Fitting a minibinder to a deazaflavin-dependent oxidoreductase

A tryptophan sits on the target's opening helix, a broad aromatic ring among methionines, leucines and positively charged side chains. The target is a nitroreductase family deazaflavin-dependent oxidoreductase from Actinomycetota, possibly one domain of it, and the binder is a 76-residue miniprotein. All structures and changes in binding described here are computed predictions, with nothing measured.

Target sequence: MNNRTKMRLQWRMHKLVWNLSGGRLGRRIGEMPVVELITTGRKSGQERQILITFLEDDGGPILIGTNAGLDRDPAWVHNLRANPTARARWNGTWRTVQGVELAGTERAAAWQAAVDAFAGYADYAAGLTRTVPIVQLRPA

Starting binder: GLEGLSPEERAEMVAYVERSVEALAGLDDDEDIDAYSDRWFAGGIPDDEEDADEEEDRIYEALKRLALRRLERALA

Predicted complex (target, then binder):
């Protein structure tokens, strides 16, 4: 079984624990906190649930779209670009948010903070031909 | 869902997830199960719904059935 399949199965087991516990278990992966994000599928229009680690910030969770090293942007990024209004739950509270893709110096600062928190982001990015998108979930 | 699980039952859920990760990682003595889990989850979680295939789905359903059976036994 290849490493990508192992990682995806590990993620699915994490979602199982999260869903069975009503979001009380699995709130951290390593030292990174987890947010539950409900986007609108770009093609289907259906709600799409994801769980993802985030960087804490006063303006709302910052999400790093490394997509575990795949050389394409994750689906949640495409969904937020098409419909930036989403629902997210962190620290036990649901909020309506706007997904704002960071640019310029704001993105550069967020990227550095991500690498400082987990050096593995730099490892993922080293093999990519794309610029890793960084999206902040800003409460409405 | 399993609302009302005690702290002990929650600890068992976490331990089960860790054991299933160990089984998924294989038997490579040079790789630590905890380090493997932290490295791959915290470093960027893939968007699994668009990339999953039928074999991965079968493996996941087997893992899920095993996890649910362990929880049912713990509640009995």
């Amino acid at each position: 079984m290849n490493n990508r399949t192992k990682m995806r199965l590990q993620w699915r087991m994490h979602k199982l624990v999260w869903n069975l516990s009503g979001g009380r278990l699995g709130r951290r992966i390593g030292e990174m906190p987890v947010v539950e994000l409900i986007t609108t599928g770009r093609k289907s229009g259906q709600e799409r649930q994801i769980l993802i680690t985030f960087l804490e910030d006063d303006g709302g969770p910052i999400l790093i779209g490394t997509n575990a090293g795949l050389d394409r942007d994750p689906a949640w990024v495409h969904n937020l670009r098409a419909n930036p209004t989403a629902r997210a739950r962190w620290n036990g509270t649901w909020r309506t948010v706007q997904g704002v893709e960071l640019a310029g110096t704001e993105r550069a600062a967020a990227w550095q903070a991500a690498v400082d928190a987990f050096a593995g982001y730099a490892d993922y990015a080293a093999g990519l031909t794309r610029t890793v998108p960084i999206v902040q979930l800003r409460p409405a | 869902g399993l609302e009302g699980l005690s702290p002990e039952e929650r600890a068992e859920m976490v331990a089960y997830v860790e054991r299933s990760v160990e089984a998924l990682a294989g038997l490579d003595d040079d790789e630590d199960i905890d380090a493997y889990s932290d490295r791959w989850f915290a470093g960027g979680i893939p968007d699994d719904e668009e990339d999953a295939d039928e074999e991965e789905d079968r493996i996941y359903e087997a893992l899920k059935r095993l996890a649910l059976r362990r929880l049912e036994r713990a509640l009995a």

Each mutant is built on and compared with the reference, the best design so far. Edits always refer to binder residues.

Q: What does Tyr36His + Lys64Pro do to the starting design?

A: The mutant ranks far lower, with no reliable pose. In the reference, Tyr36 rests against the target's Lys6, and Lys64 against the target's Leu16. Position 64 is helical, and proline cannot donate the backbone hydrogen bond a helix needs, making it the likelier culprit.

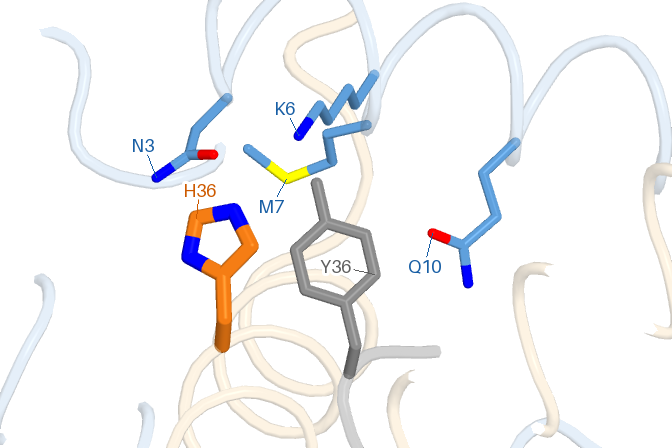
Tyr36His laid onto the reference pose near the target's Asn3, Lys6, Met7 and Gln10, with the old side chain gray, the new one orange and target residues blue. These views use one predicted model apiece and draw its polar contacts as dashes; the description keeps to bonds found in a majority of the models.

Q: How does Met13Trp + Gly26Trp fare?

A: It ranks about the same. The binder's Met13 lies on a greasy patch formed by the target's Val17, Leu20 and Leu25; tryptophan keeps Val17 and Leu25 but lets go of Leu20. The other new ring finds no lasting partner, so the added bulk seems to buy nothing.

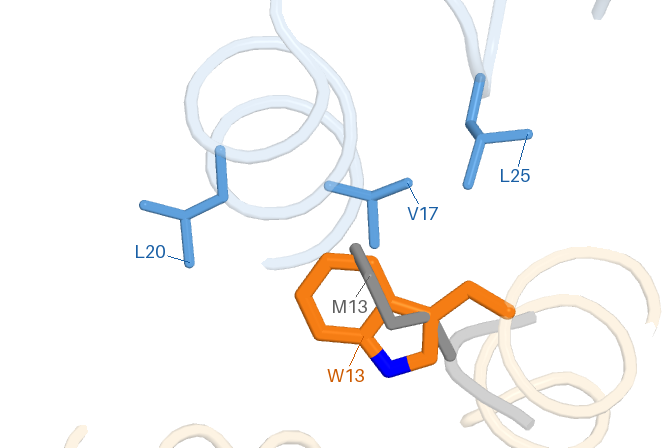
Met13Trp beside the target's Val17, Leu20 and Leu25.

Q: What about Glu3Val + Arg10Met?

A: This pair ranks lower. Glu3 only grazes the target, while Arg10 leans on the target's Leu25, close to the like charge of its Arg24. Neither replacement holds a steady contact. Losing the packing may cost more than removing the repulsion saves.

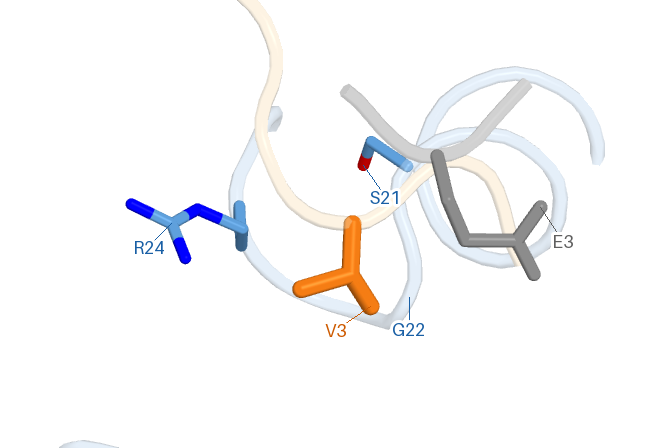
Glu3Val near the target's Ser21, Gly22 and Arg24.

Q: Does Phe41Trp + Asp48Ser change the ranking?

A: Hardly at all. Phe41, in the binder's first interface helix, touches the target's Ile29, and the larger tryptophan also reaches its Gln10 and His14. Meanwhile, position 48 loses a backbone hydrogen bond to the target's Arg8. Gain and loss may cancel.

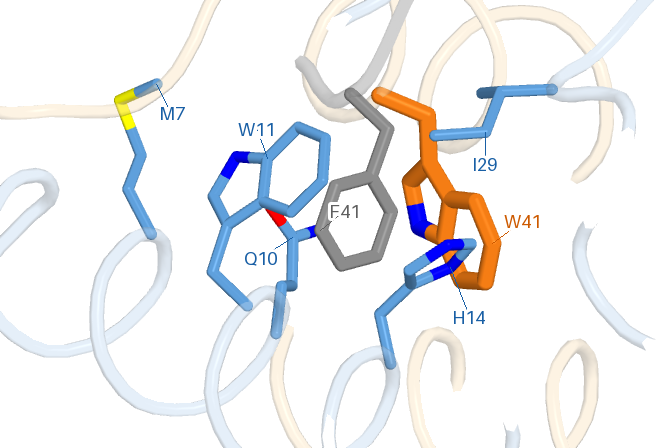
Phe41Trp among the target's Gln10, Trp11, His14 and Ile29.

Q: And Glu3Val + Phe41Lys?

A: The mutant ranks level with the reference. Val3 now meets the target's Ser21, and Lys41 keeps the contact with the target's Ile29, presumably through its hydrocarbon stem. Since Glu3Val is tolerated here, suspicion for the earlier drop shifts toward Arg10Met.

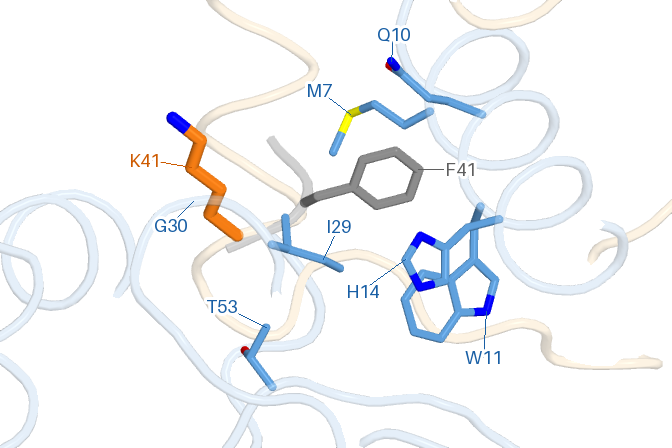
Phe41Lys near the target's Trp11, His14 and Ile29.

Q: Where does Met13Leu + Phe41Met land?

A: It ranks higher and becomes the reference. Leu13 holds the target's Val17 and Leu25, as tryptophan did. Met41 keeps the target's Ile29, adds its Gln10, Trp11 and His14, and forms a backbone hydrogen bond to that Trp11. A flexible, nonpolar chain may settle here better than a rigid ring, though neither edit is tested alone.

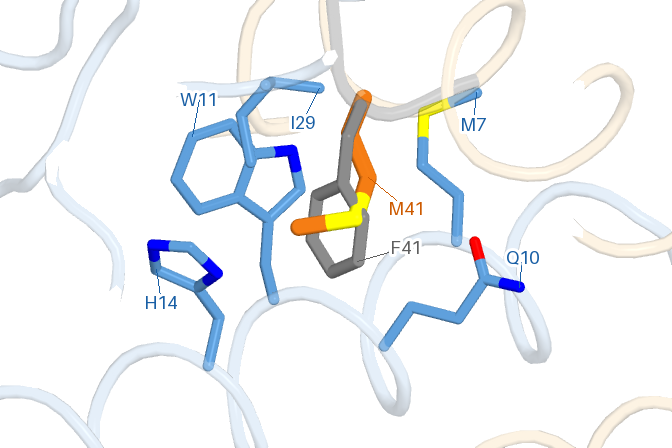
Phe41Met with the target's Gln10, Trp11, His14 and Ile29.

Q: What comes of Leu24Tyr + Leu63Phe?

A: The result ranks far lower. Tyr24 touches the target's Leu9 and Gln10 just as leucine does, and position 63 still only brushes its Leu9 and Met13, so local contacts explain little. Elsewhere, the binder's Met41 slips off the target's Trp11 and His14, hinting that the rings disturb the wider fit.

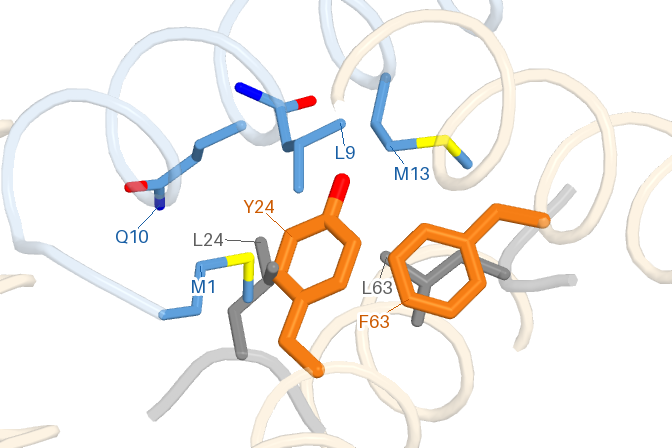
Leu24Tyr + Leu63Phe around the target's Leu9, Gln10 and Met13.

Q: How about Glu9Arg + Leu24Met?

A: It ranks far lower, and no dependable pose emerges. The binder's Glu9 forms a salt bridge with the target's Arg24 and lies against its Leu25. Arginine would turn that attraction into repulsion, a plausible cause, although replacing the binder's Leu24 on the target's Leu9 and Gln10 may also matter.

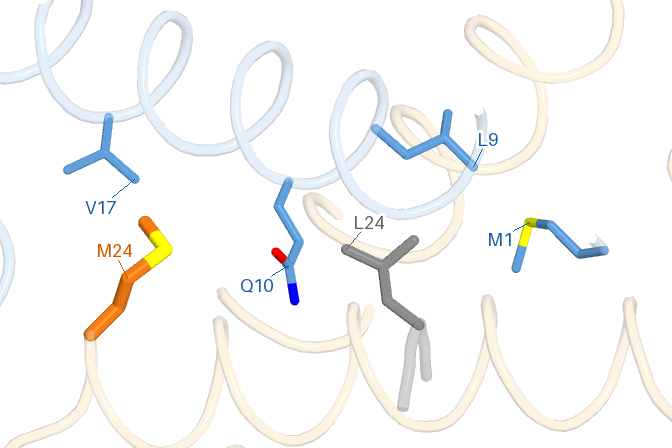
Leu24Met laid onto the reference pose, near the target's Met1, Leu9 and Gln10.

Q: What happens with Ala23Trp + Pro46Ala?

A: The mutant ranks higher, and both edits carry forward. Ala23 has no steady partner, whereas tryptophan spreads over the target's Lys6 and Gln10, whose long side chains offer a ring some surface. Position 46 leaves the target's Met7, Arg8 and Ala68 for Ile52 on a strand, perhaps because removing proline frees the loop. The binder's Tyr36 also gains a hydrogen bond to the backbone of the target's Asn3.

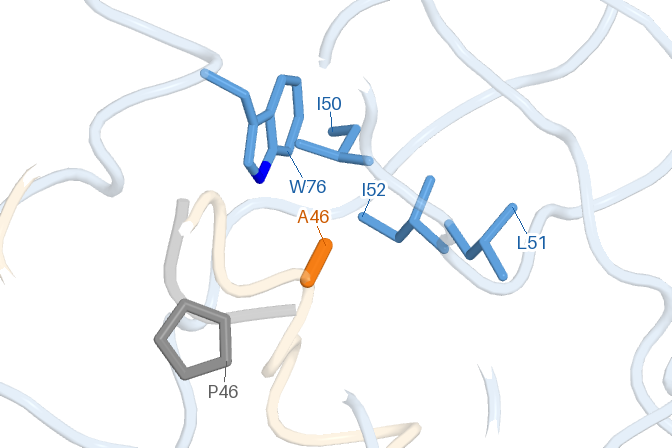
Pro46Ala near the target's Ile50, Leu51 and Ile52, with the old binder laid onto the new pose.

Q: Does Asp29Tyr + Ala46Ile make a difference?

A: The ranking is essentially unchanged. Tyr29 gives up a salt bridge with the target's Lys6. Ile46 moves to the target's Arg4, Met7, Arg8 and Ala68, while the binder's Ile45 takes over the target's Ile50 and Ile52. The loop appears simply to trade partners.

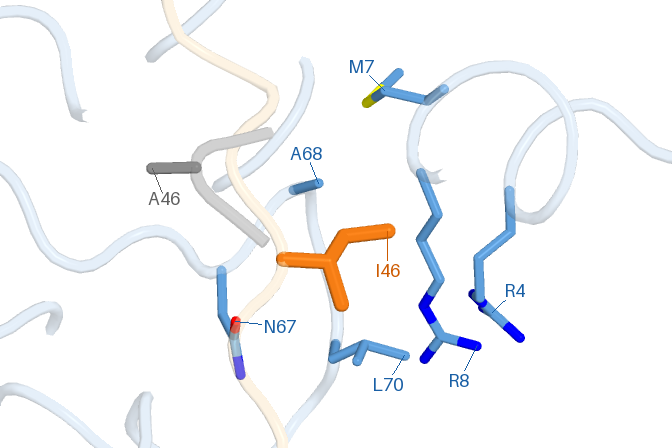
Ala46Ile near the target's Arg4, Met7, Arg8 and Ala68, with the old binder laid onto the new pose.

Q: What is the effect of Gly43Phe + Asp57Asn?

A: It ranks about even. Phe43 keeps glycine's backbone hydrogen bond to the target's Thr66 and adds packing on its Met7, Ala68 and Tyr124, but loses the backbone pairing with Ala68. Asn57 reduces a salt bridge with the target's Arg12 to a neutral hydrogen bond. Better packing may be offset by weaker polar contacts.

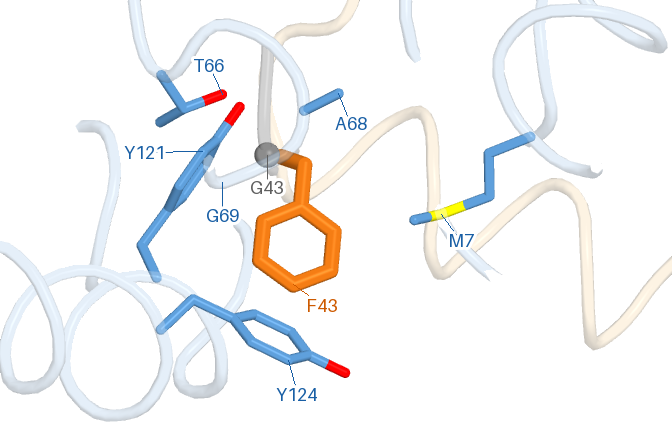
Gly43Phe beside the target's Met7, Thr66, Ala68 and Tyr124.

Q: And Tyr36Phe + Lys64Glu?

A: There is no real change in rank. Lacking the hydroxyl, Phe36 drops the hydrogen bonds to the target's Asn3 but still covers its Asn3, Lys6 and Met7. Glu64 hardly reaches the target's Leu16. The ring at 36 seems to matter more than its hydroxyl, and lysine at 64 looks dispensable.

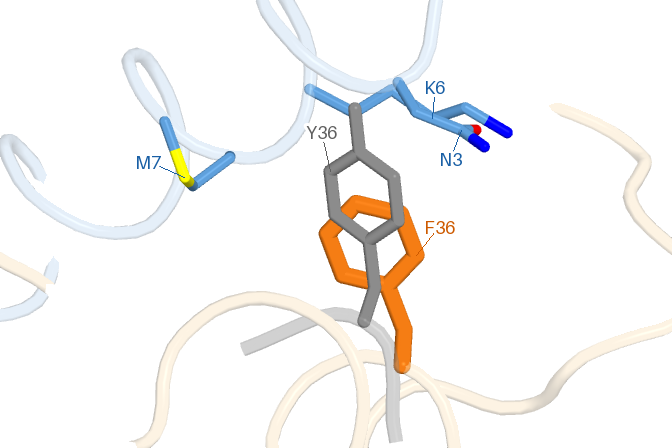
Tyr36Phe against the target's Asn3, Lys6 and Met7.

Q: How does Glu49Tyr + Tyr60Asn compare?

A: It ranks lower. Glu49 forms salt bridges with the target's Arg12 and Lys15, which uncharged tyrosine cannot replace; it merely skims the target's Arg48. Asn60 still touches the target's Arg12, with a smaller surface than a ring offers. Either loss could contribute.

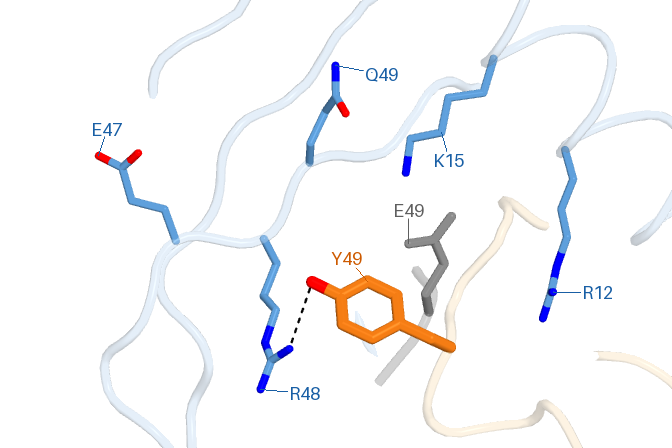
Glu49Tyr near the target's Arg12, Lys15 and Arg48.

Q: What does Ala42Pro + Ile45Val bring?

A: This mutant ranks higher and takes over as the reference. Ala42 touches the target's Phe118, while proline also nestles against its Ile29, Met32 and Thr53, with the backbone accepting hydrogen bonds from Thr53 and Tyr121. Val45 leaves the target's Met7, Trp11 and Ala68 for its Ile50 and Ile52. Together, the compact nonpolar side chains seem to seat this segment more snugly.

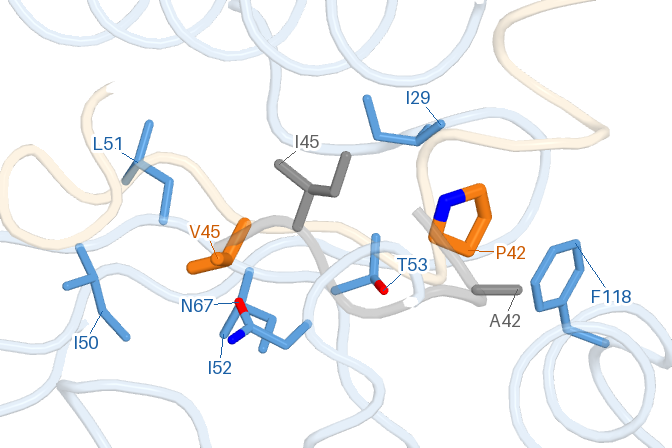
Ala42Pro + Ile45Val among the target's Ile29, Ile50, Ile52, Thr53 and Phe118.

Q: What follows from Tyr16Leu + Ser20Leu?

A: The design ranks far lower, and its pose shifts. The binder's Tyr16 hydrogen-bonds to the target's His14 and rests on its Val17, while Ser20 hydrogen-bonds to the target's Gln10. Leucine side chains can make neither bond: position 16 loses steady contact, and position 20 meets the target's Met13. The hydroxyls probably help hold the binder in register.

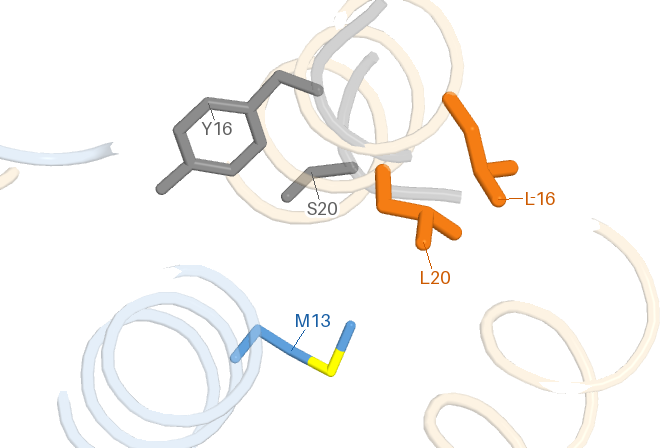
Tyr16Leu + Ser20Leu near the target's Met13, with the old binder laid onto the new pose.

Q: Where does Glu9Pro + Tyr60Thr end up?

A: It ranks far lower, without a credible pose. Proline removes the charge that pairs with the target's Arg24 and constrains the backbone, while threonine replaces the ring lying on the target's Arg12. Both positions have now changed in more than one lower-ranked mutant, but never alone.

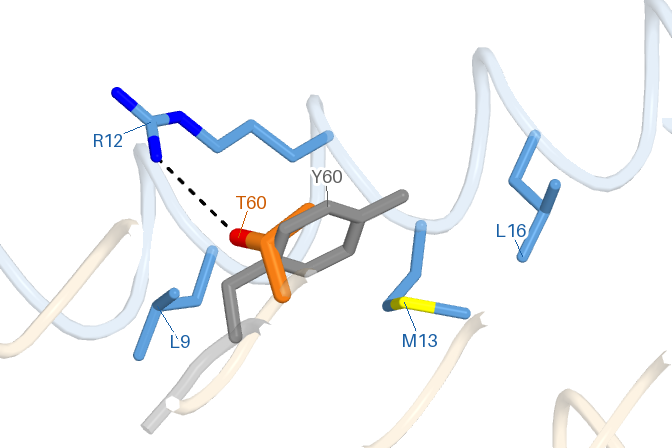
Tyr60Thr near the target's Leu9, Arg12, Met13 and Leu16.

Q: How does Met41Gln + Asp51Glu do?

A: It ranks lower, in an altered pose. Met41 fits among the target's Met7, Gln10, Trp11 and Ile29, whereas glutamine touches only its Phe118. Position 51 has no steady contact either way, so the likely cause is a polar amide too short to offer the greasy reach of methionine or lysine.

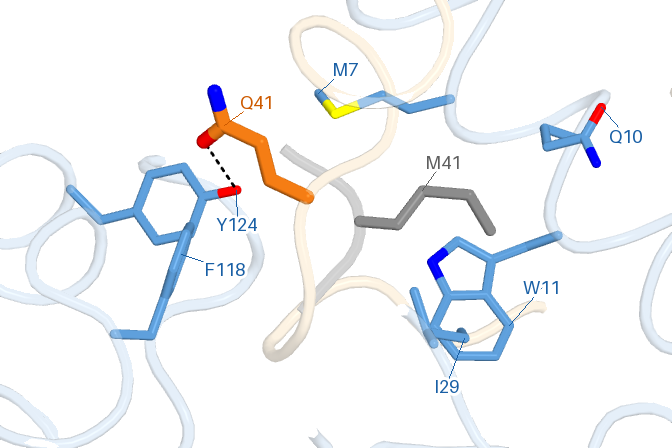
Met41Gln with the target's Met7, Trp11, Ile29 and Phe118.

Q: What about Pro42Ser + Ala46Val?

A: The pair ranks lower. Ser42 retains the target's Met32 and Phe118 but loses its Ile29, Thr53 and Tyr121. In this reference, Ala46 tucks against the target's Trp11, Lys15 and Leu51, pairing backbones with Leu51; valine only glances off Trp11. Isoleucine was tolerated in an earlier loop arrangement, so any preference for alanine probably depends on the neighbors.

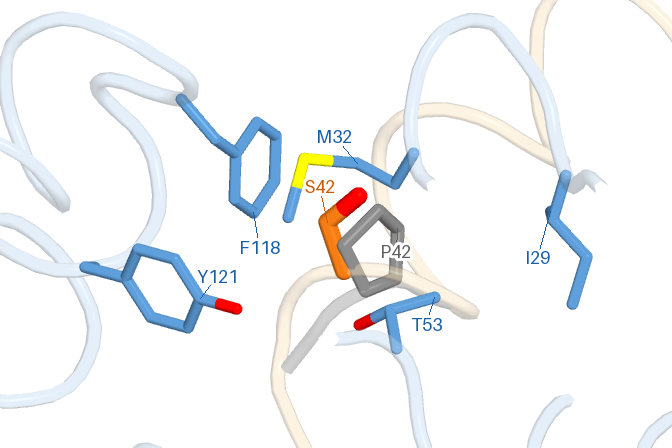
Pro42Ser near the target's Ile29, Met32, Thr53, Phe118 and Tyr121.

The best design overall carries Met13Leu + Ala23Trp + Phe41Met + Ala42Pro + Ile45Val + Pro46Ala. It ranks far higher than the start, with a confidently predicted interface.

Final binder: GLEGLSPEERAELVAYVERSVEWLAGLDDDEDIDAYSDRWMPGGVADDEEDADEEEDRIYEALKRLALRRLERALA

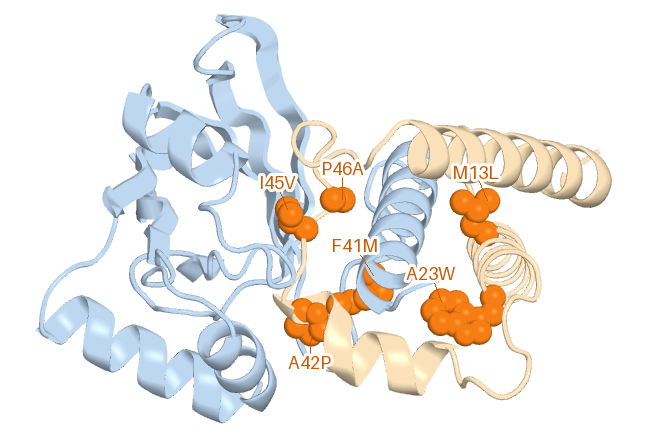
The whole final complex, with the target pale blue, the binder pale orange and side chains that differ from the start as orange spheres.

So what does this target want? The predictions favor compact or flexible nonpolar side chains around the target's Trp11 and the neighboring strand: binder Met41 against Trp11 and Ile29, Pro42 against Met32 and Phe118, Val45 on Ile50 and Ile52, and Ala46 beside Leu51. Along the target's opening helix, they favor rings at binder positions 23, 36 and 60, leucine at 13 and 24, and hydroxyls at 16 and 20 to meet the target's His14 and Gln10. Acidic side chains suit the positive rim, notably binder Glu9 opposite the target's Arg24 and Glu49, which ends up beside the target's Arg48.

The predictions argue against proline at binder position 64, losing the acid at 9 or 49, short polar side chains at 41, 42 or 60, and swapping the leucines at 24 and 63 for rings. Because every mutant pairs its edits, these preferences are inferences, and extra contact alone does not reliably raise the rank.